Edits to a minibinder for the pyrroline-5-carboxylate reductase dimerisation domain

The target is a pyrroline-5-carboxylate reductase dimerisation domain-containing protein from a eukaryote.

Target sequence: MSLGKTASEEDGEIISSMFGAIGKVWRADEKYLDAVTGLSGSGPAYIYLAIDAMADGGVAAGLPRELALGLASQTVLGAASMAVNTGKHPGQLKDDVASPGGTTIAGIHELEKGGFRGILINAIVAAAKRSRELSQ

Starting binder sequence: EIIIVQVNLPGGFFQAVFKEDDDESDDEGLIDAMLDFLKEILKKNGVDPDEEVLKEMKKLLRKIVKRLRNGDPDAEVDAKKLLKLLMEVIANN

This is the structural model for those sequences.
């Protein structure tokens, strides 16, 4: 039985032809598998938690629950769409929204006080580590 | 190498990771891996497809692979047929 080397390069083309119209496809070194799992395999759960927390924040600020959840969900969708569609660095997108002395920069400051970025980094690293443990 | 696929379809967000393995004859392995991903999408949409649907999906996958190996641009037509079949099966269940 002969292995076809061209099958590996063409596999990506096959997958891209099928799924590219409805999604996104990447090729990467196999050594990145656990990192990919930690980032985007588990990542939806981290985002569902963020949406739920934002909705709670909206309720605490006086919104009815149903409106808070709808606004939170749509806000996350819109922000993600901007990162994907514009190609701008997320830091620039953040600066574009944050006016001097405004409500956005005040909210960002609270997130920084809580270590928001570190918490997300650590969640992804922990999930990647767990993925590595499970494949051993 | 790995190939990471992310799709948004009715019924959810789906990710699959395909491994390339140069030690195997890979057409049937690739076809089976792709079919498994389609089955997962159907399962998450509450569909347990019958054997005739699975046979048709696998037939289309084989045709797509054969055409891509030969550089045949009609492979894209077959890929669209497969996705249309997938969407019909989801919608009719």
């Amino acid at each position: 039985m002969s292995l076809g080397k061209t099958a590996s390069e063409e596999d990506g083309e096959i997958i891209s032809s099928m799924f590219g119209a409805i999604g996104k496809v990447w090729r990467a070194d196999e050594k990145y598998l656990d990192a990919v799992t930690g980032l985007s395999g588990s990542g939806p759960a981290y985002i569902y938690l963020a949406i739920d927390a934002m909705a709670d924040g909206g309720v605490a600020a006086g919104l009815p629950r149903e409106l808070a959840l709808g606004l939170a969900s749509q806000t996350v969708l819109g922000a993600a769409s901007m990162a994907v569609n514009t190609g701008k660095h997320p830091g620039q997108l953040k600066d574009d929204v944050a006016s001097p002395g405004g409500t956005t920069i005040a909210g960002i400051h609270e997130l920084e006080k809580g270590g928001f970025r570190g918490i997300l980094i650590n969640a992804i690293v922990a999930a990647a580590k767990r993925s590595r443990e499970l494949s051993q | 190498e790995i190939i990471i696929v992310q799709v948004n379809l009715p019924g959810g967000f789906f990710q699959a990771v395909f491994k390339e393995d140069d030690d195997e004859s890979d057409d049937e392995g690739l076809i089976d891996a792709m079919l498994d991903f389609l089955k997962e999408i159907l399962k998450k949409n509450g569909v347990d497809p019958d054997e005739e649907v699975l046979k048709e999906m696998k037939k289309l996958l084989r045709k797509i692979v054969k055409r891509l190996r030969n550089g045949d641009p009609d492979a894209e037509v077959d890929a669209k047929k497969l996705l249309k079949l997938l969407m019909e099966v989801i919608a009719n269940n």

The structures and the outcomes below are both computed; no binding has been measured.

Take the starting design and make I2T, I3M and V17E together. On the binder's first strand, I2 pairs backbone to backbone with target A28 and covers A28, E30 and L33, while I3 sits on G12 and I15. On the second strand, V17 touches L33. Does the mutant improve? No, the modelled interaction gets weaker. T2 keeps its backbone pairing but touches only L33, M3 spreads to V25 and R27, and E17 gains backbone pairing with M1 and L3. Two salt bridges nearby, K19 to E30 and E20 to R27, are also lost. A likely reason is that polar or charged side chains suit the greasy surface around L33 poorly, though the edits aren't separated.

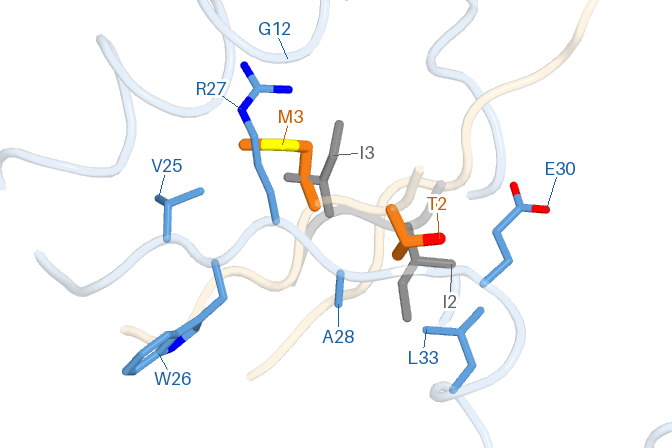
I2T and I3M near target residues G12, V25, W26, R27, A28, E30 and L33, with the old side chains in gray, the new ones in orange and the target in blue. In every panel, a dashed line is a polar contact in that particular model; the description keeps to bonds found in a majority of the models.

The starting design is still the best design so far. What if it takes F13H, E20D and F37L? F13, on strand 2, rests on target P44; E20, in the loop after that strand, touches S8 and forms a salt bridge with R27; F37, on helix 1, covers F19. This mutant is expected to reduce affinity. H13 has only light contact with S40 and P44, D20 hydrogen-bonds to S8 but no longer pairs with R27, and L37 stays on F19. The contacts don't show which edit is to blame.

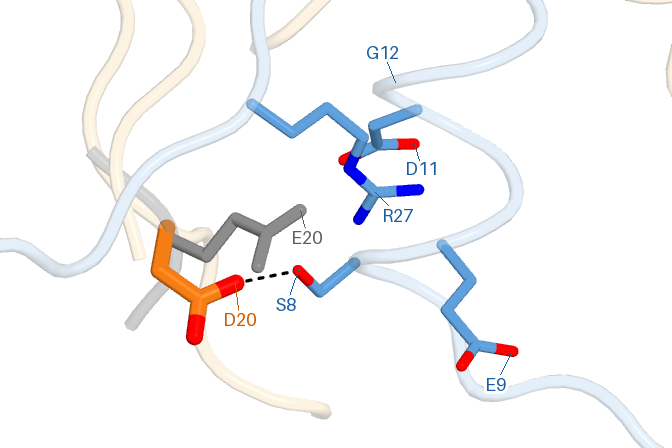
E20D near target residues S8, E9, D11, G12 and R27.

Next, the same starting design receives E1S, V7A and L83V. E1, in the loop at the binder's start, forms a salt bridge with target R27; V7 on strand 1 and L83 on helix 3 both touch I22. How much do these smaller side chains cost? Almost nothing: the prediction is level with the best design so far, which stays as it was. S1 only grazes R27 to E30, while A7 and V83 still reach I22. The salt bridge from E1 is probably worth little here, since losing it goes with no clear change.

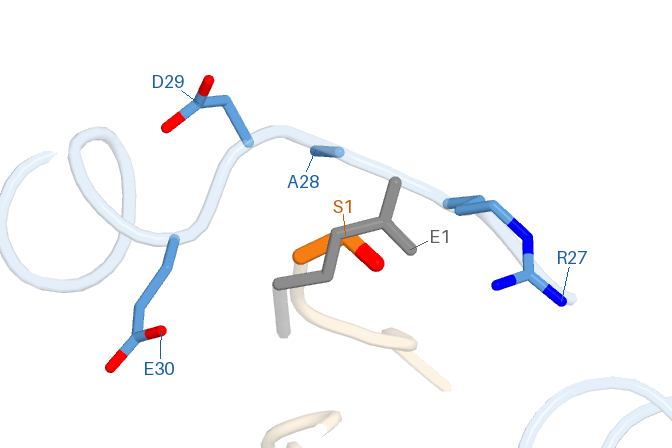
E1S near target residues R27, A28, D29 and E30.

Now consider I4S, V5M and D22Y on the starting design. I4, mid-strand 1, pairs through its backbone with target W26 and covers W26 and V36. Its neighbor V5 contacts F19 and V25, and D22, in a loop, lies lightly against L3. Can the strand tolerate this? The mutant brings a predicted loss. The model no longer places the binder with confidence, so its new contacts can't be read. Serine is small and polar where isoleucine met W26 and V36, which may contribute, but the three edits came together.

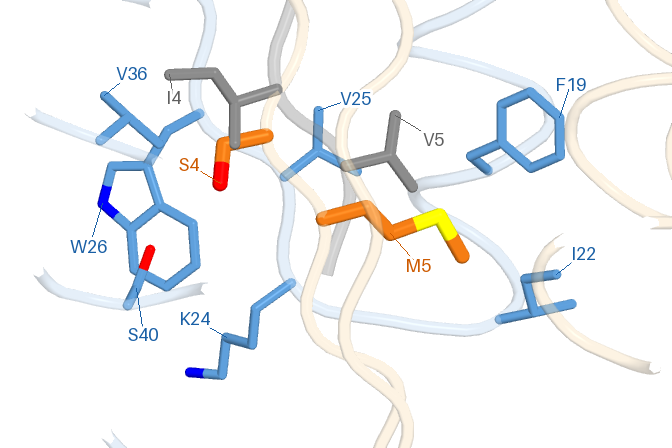
I4S and V5M near target residues F19, I22, K24, V25, W26, V36 and S40.

A gentler edit at the same strand position, I4V, comes with L9M and K19Q, again on the starting design. L9, near the end of strand 1, has no steady contact with the target, and K19 on strand 2 forms a salt bridge with E30. Does losing that charge matter? The modelled interaction holds steady, so nothing is carried forward. V4 keeps both the backbone pairing and the contacts with W26 and V36. Q19 has only a light touch on L33. Valine is nonpolar like isoleucine, which probably explains why position 4 accepts it.

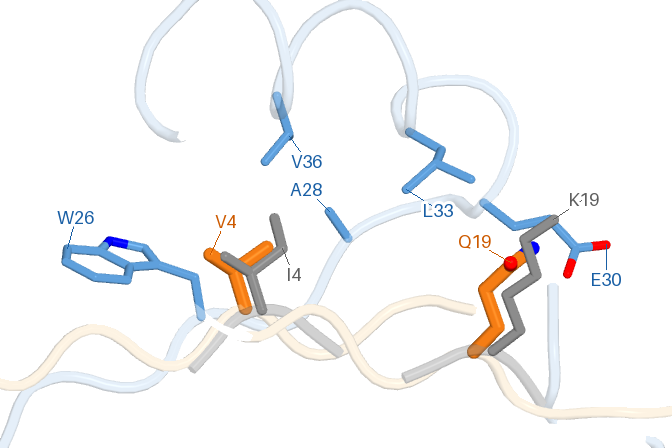
I4V and K19Q near target residues W26, A28, E30, L33 and V36.

What does a single Q15E do to the starting design? Q15, on strand 2, touches target S40 and hydrogen-bonds to it. The edit makes no real difference to the prediction. E15 keeps the bond to S40 and adds one from its side chain to the backbone of G41. The extra bond may simply offset the cost of burying a charge.

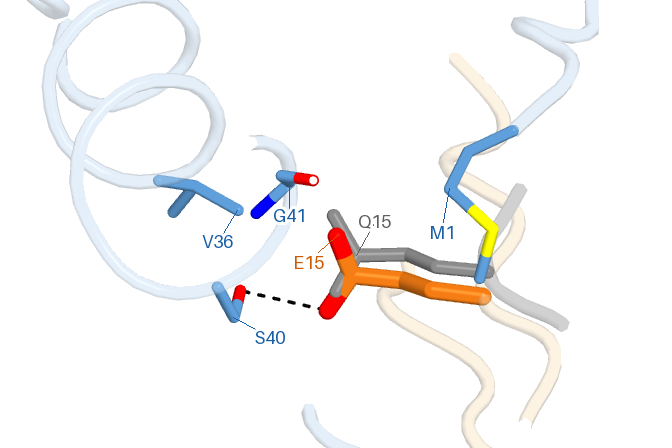
Q15E near target residues M1, V36, S40 and G41.

Suppose the starting design takes V5Q, V17W and L30H at once. V5 contacts target F19 and V25, V17 contacts L33, and L30, on helix 1, sits over D11, I14 and I15. Is there room for such changes? Apparently not: this is a large predicted loss, and the binder has no trustworthy placement. Two nonpolar side chains become polar and one becomes much bulkier, any of which could hurt; the mutant can't say which does.

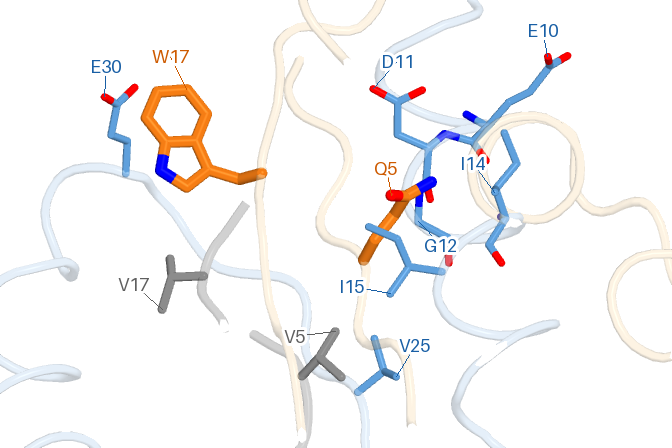
V5Q and V17W, with the mutant laid onto the earlier design's pose, near target residues E10, D11, G12, I14, I15, V25 and E30.

Position 3 comes up again, this time alone, as I3V on the starting design. I3 touches target G12 and I15. Will trimming it weaken the fit? The predicted affinity barely moves, and the best design so far stays as it was. V3 still reaches I15 and now R27, without its steady contact to G12. A slightly smaller nonpolar side chain seems to do the same job.

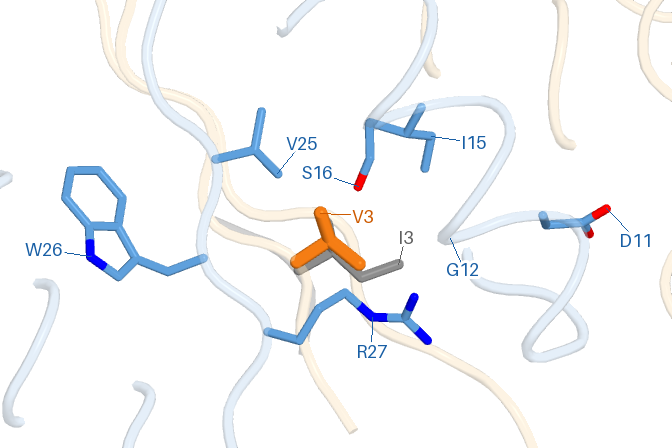
I3V near target residues D11, G12, I15, S16, V25, W26 and R27.

L83V, seen earlier in company, can also be tested by itself on the starting design. L83, on helix 3, touches target I22. Does the shorter side chain matter? There is no meaningful predicted change, and V83 keeps the contact with I22. Either nonpolar side chain seems to suffice.

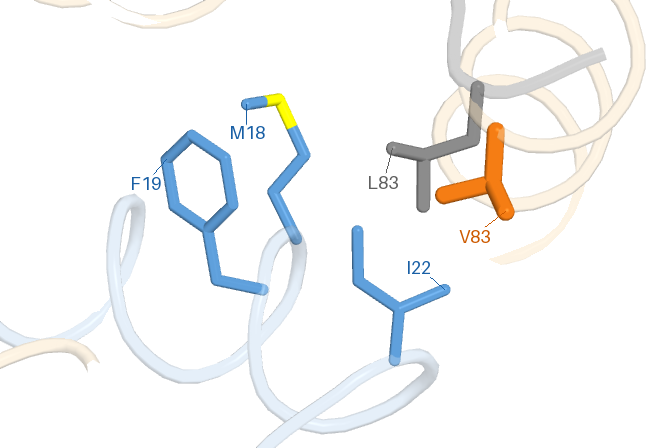
L83V near target residues M18, F19 and I22.

At loop position 20, E20 touches target S8 and forms a salt bridge with R27. What happens when the starting design takes E20L and gives up that charge pair? The modelled interaction gets stronger, and the mutant becomes the best design so far. L20 now lies against S8 and D11. As this is the only edit, the gain belongs to it. Leucine probably pays less than a charged side chain to leave water, which would outweigh the lost salt bridge.

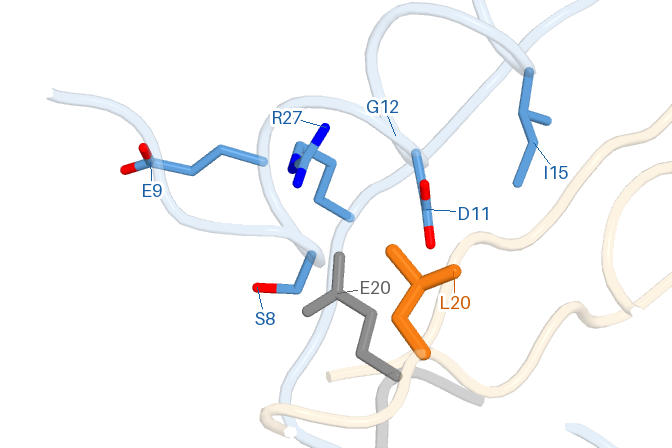
E20L near target residues S8, E9, D11, G12, I15 and R27.

With L20 in place, try M34F, F37V and A79N. On helix 1, M34 covers target I14 and F19, and F37 covers F19; on helix 3, A79 lies lightly against S17 and M18. Does reshaping these helices help? The prediction stays about where it was, and the edits are dropped. F34 reaches M18, F19 and I22, V37 keeps F19, and N79 moves to A21. Contacts from V5 to V25, and from L61 and I64 to M18, disappear, so gains and losses may cancel.

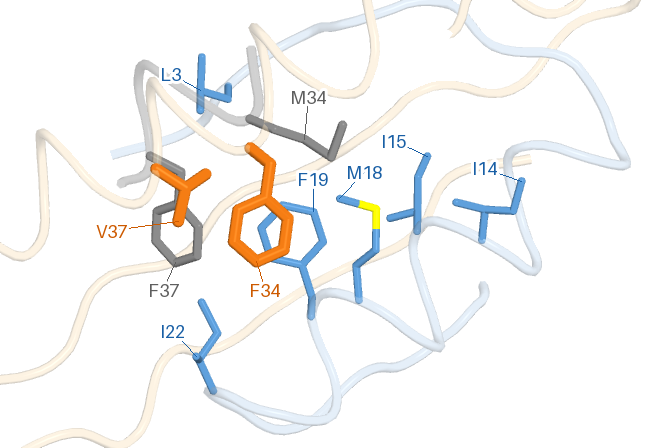
M34F and F37V near target residues L3, I14, I15, M18, F19 and I22.

The design with L20 next takes I3L, V5I and R69Y. I3 touches target G12, I15 and R27; V5 touches F19 and V25; R69, on helix 2, forms salt bridges with E10 and D11 and also contacts I14. Are the new side chains good replacements? The mutant is expected to reduce affinity. L3 keeps its contacts, I5 adds I15, and Y69 touches E10 and I14 and hydrogen-bonds to D11. Nearly everything looks preserved, so the contacts don't explain the loss well.

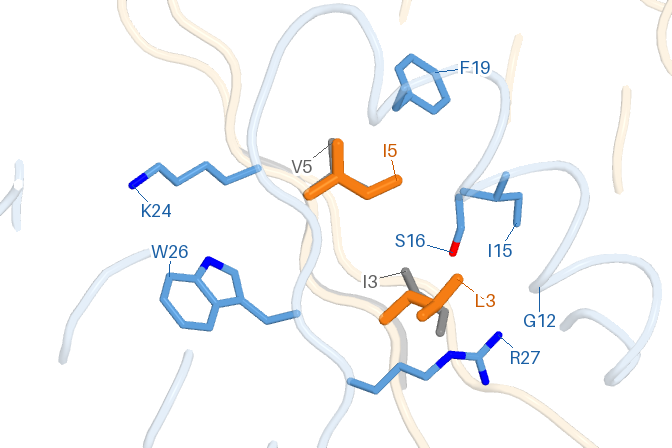
I3L and V5I near target residues G12, I15, S16, F19, K24, W26 and R27.

What if L9N, F13V and D23A are made on the same L20 design? L9 now touches target I22, F13 rests on P44, and D23, in a loop, grazes A7. The predicted strength is essentially unchanged, so the best design so far stands. None of the three new side chains holds a steady contact with the target. These contacts at the edge therefore look dispensable, at least as a set.

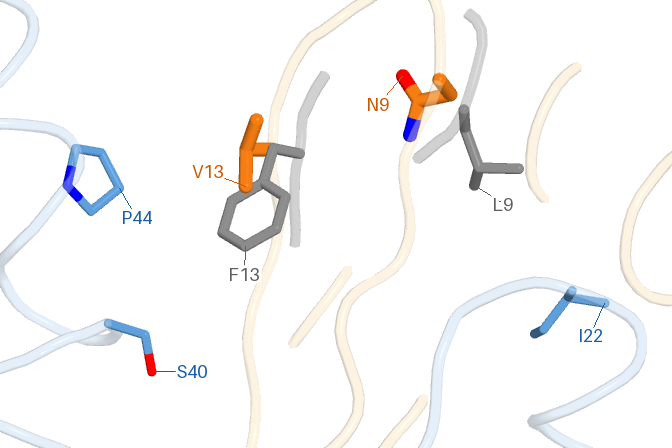
F13V and L9N near target residues I22, S40 and P44.

E24R, L61K and R69Q test the L20 design further. E24, in a loop, grazes target A7; L61, on helix 2, covers M18; R69 forms salt bridges with E10 and D11 and touches I14. Surely losing all that hurts? In fact the outcome is a near tie, and the edits are not kept. R24, K61 and Q69 make no steady contact, but M34 and L38 now touch M18, and E76 hydrogen-bonds to S17. These new contacts may compensate.

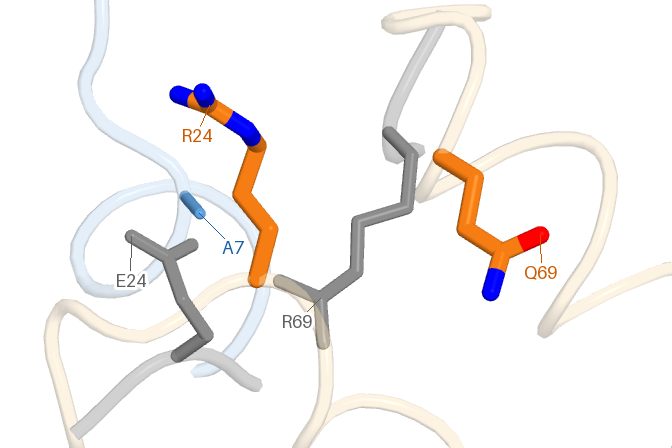
R69Q and E24R, with the old binder laid onto the new pose, near target residue A7.

Next, I3V and Q15E return together on the L20 design, joined by E24K. I3 touches target G12, I15 and R27, Q15 touches and hydrogen-bonds to S40, and E24 grazes A7. Do they add up to anything? Yes, there is a predicted gain, and all three edits are carried forward. V3 keeps I15 and R27, E15 holds S40 and adds its bond to the backbone of G41, and K24 still only grazes A7. E1 also gains a hydrogen bond to S8, and D21 pairs with S8 through its backbone. I3V and Q15E each made little difference alone in the starting design, so the source of the gain remains open.

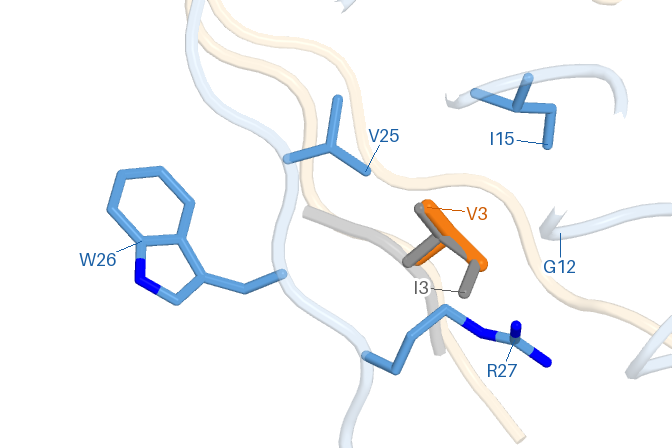
I3V near target residues G12, I15, V25, W26 and R27.

The improved design now receives E1S, A79I and L83V. E1 hydrogen-bonds to target S8 and forms a salt bridge with R27, A79 grazes M18, and L83 covers M18 and I22. Is this a good trade? The mutant is expected to enhance affinity and becomes the best design so far, with all three edits kept. S1 hydrogen-bonds to E9, through both backbone and side chain, and to R27. I79 covers M18, and V83 keeps I22. The larger nonpolar side chain at 79 may help by covering M18, but no mutant isolates it.

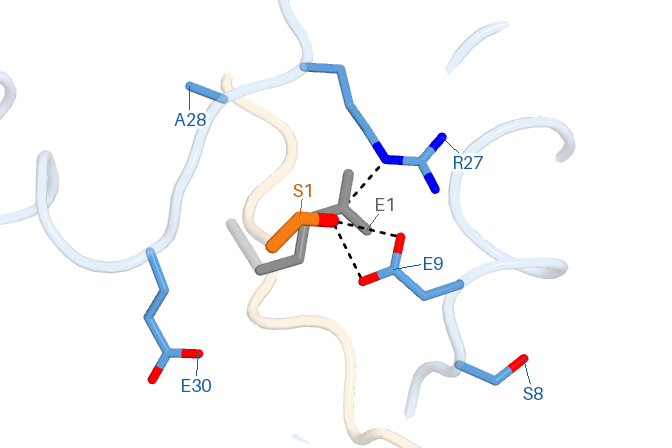
E1S near target residues S8, E9, R27, A28 and E30.

Finally, S25K is made alone on that design. S25, in a loop, lies lightly against target S8, E10 and D11. Can a positive charge exploit these acids? K25 does form a salt bridge with E10 and touches A7, yet the prediction is no better or worse. S1 loses its hydrogen bonds to E9, which may cancel the benefit. The edit is not kept.

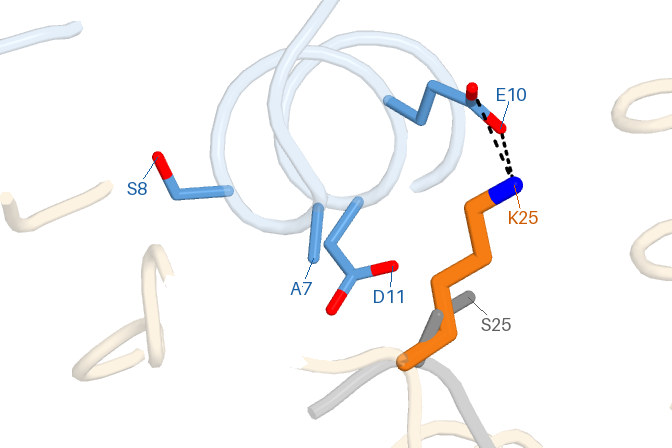
S25K near target residues A7, S8, E10 and D11.

The overall best is therefore the design carrying E1S + I3V + Q15E + E20L + E24K + A79I + L83V, and its modelled interaction is much stronger than the starting design's.

Final binder sequence: SIVIVQVNLPGGFFEAVFKLDDDKSDDEGLIDAMLDFLKEILKKNGVDPDEEVLKEMKKLLRKIVKRLRNGDPDAEVDIKKLVKLLMEVIANN

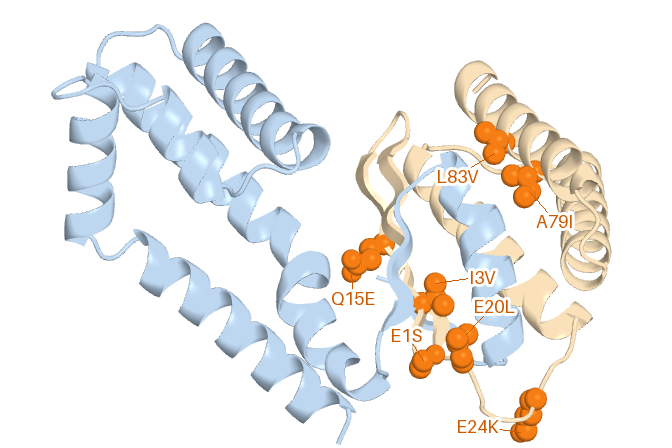
The whole final complex, with the target in pale blue, the binder in pale orange and the side chains that differ from the start as orange spheres.

What, then, do the predictions favor against this target? First, a binder strand that pairs through its backbone with K24, W26 and A28, as Q6, I4 and I2 do. Its side chains should be nonpolar: valine does as well as isoleucine at 3, and apparently at 4. Mutants with polar edits at 2, 4 or 5 all fared worse, though always in company. V17 is best left as a modest nonpolar residue near L3 and L33, since the mutants carrying glutamate or tryptophan there both lost strength.

Loop position 20 gives the clearest lesson: leucine is favored over glutamate beside S8. On the helices, nonpolar side chains at 30, 34, 37, 79 and 83 cover the patch formed by I14, I15, M18, F19 and I22, and several sizes are tolerated at 34, 37 and 83. Glutamate at 15 is acceptable beside S40 and G41.

Salt bridges deserve less trust. Those from E1, K19 and R69 could each be lost in a mutant that held level, and a new one from K25 brought no gain. The predictions favor greasy contact first, with charge pairs as optional extras.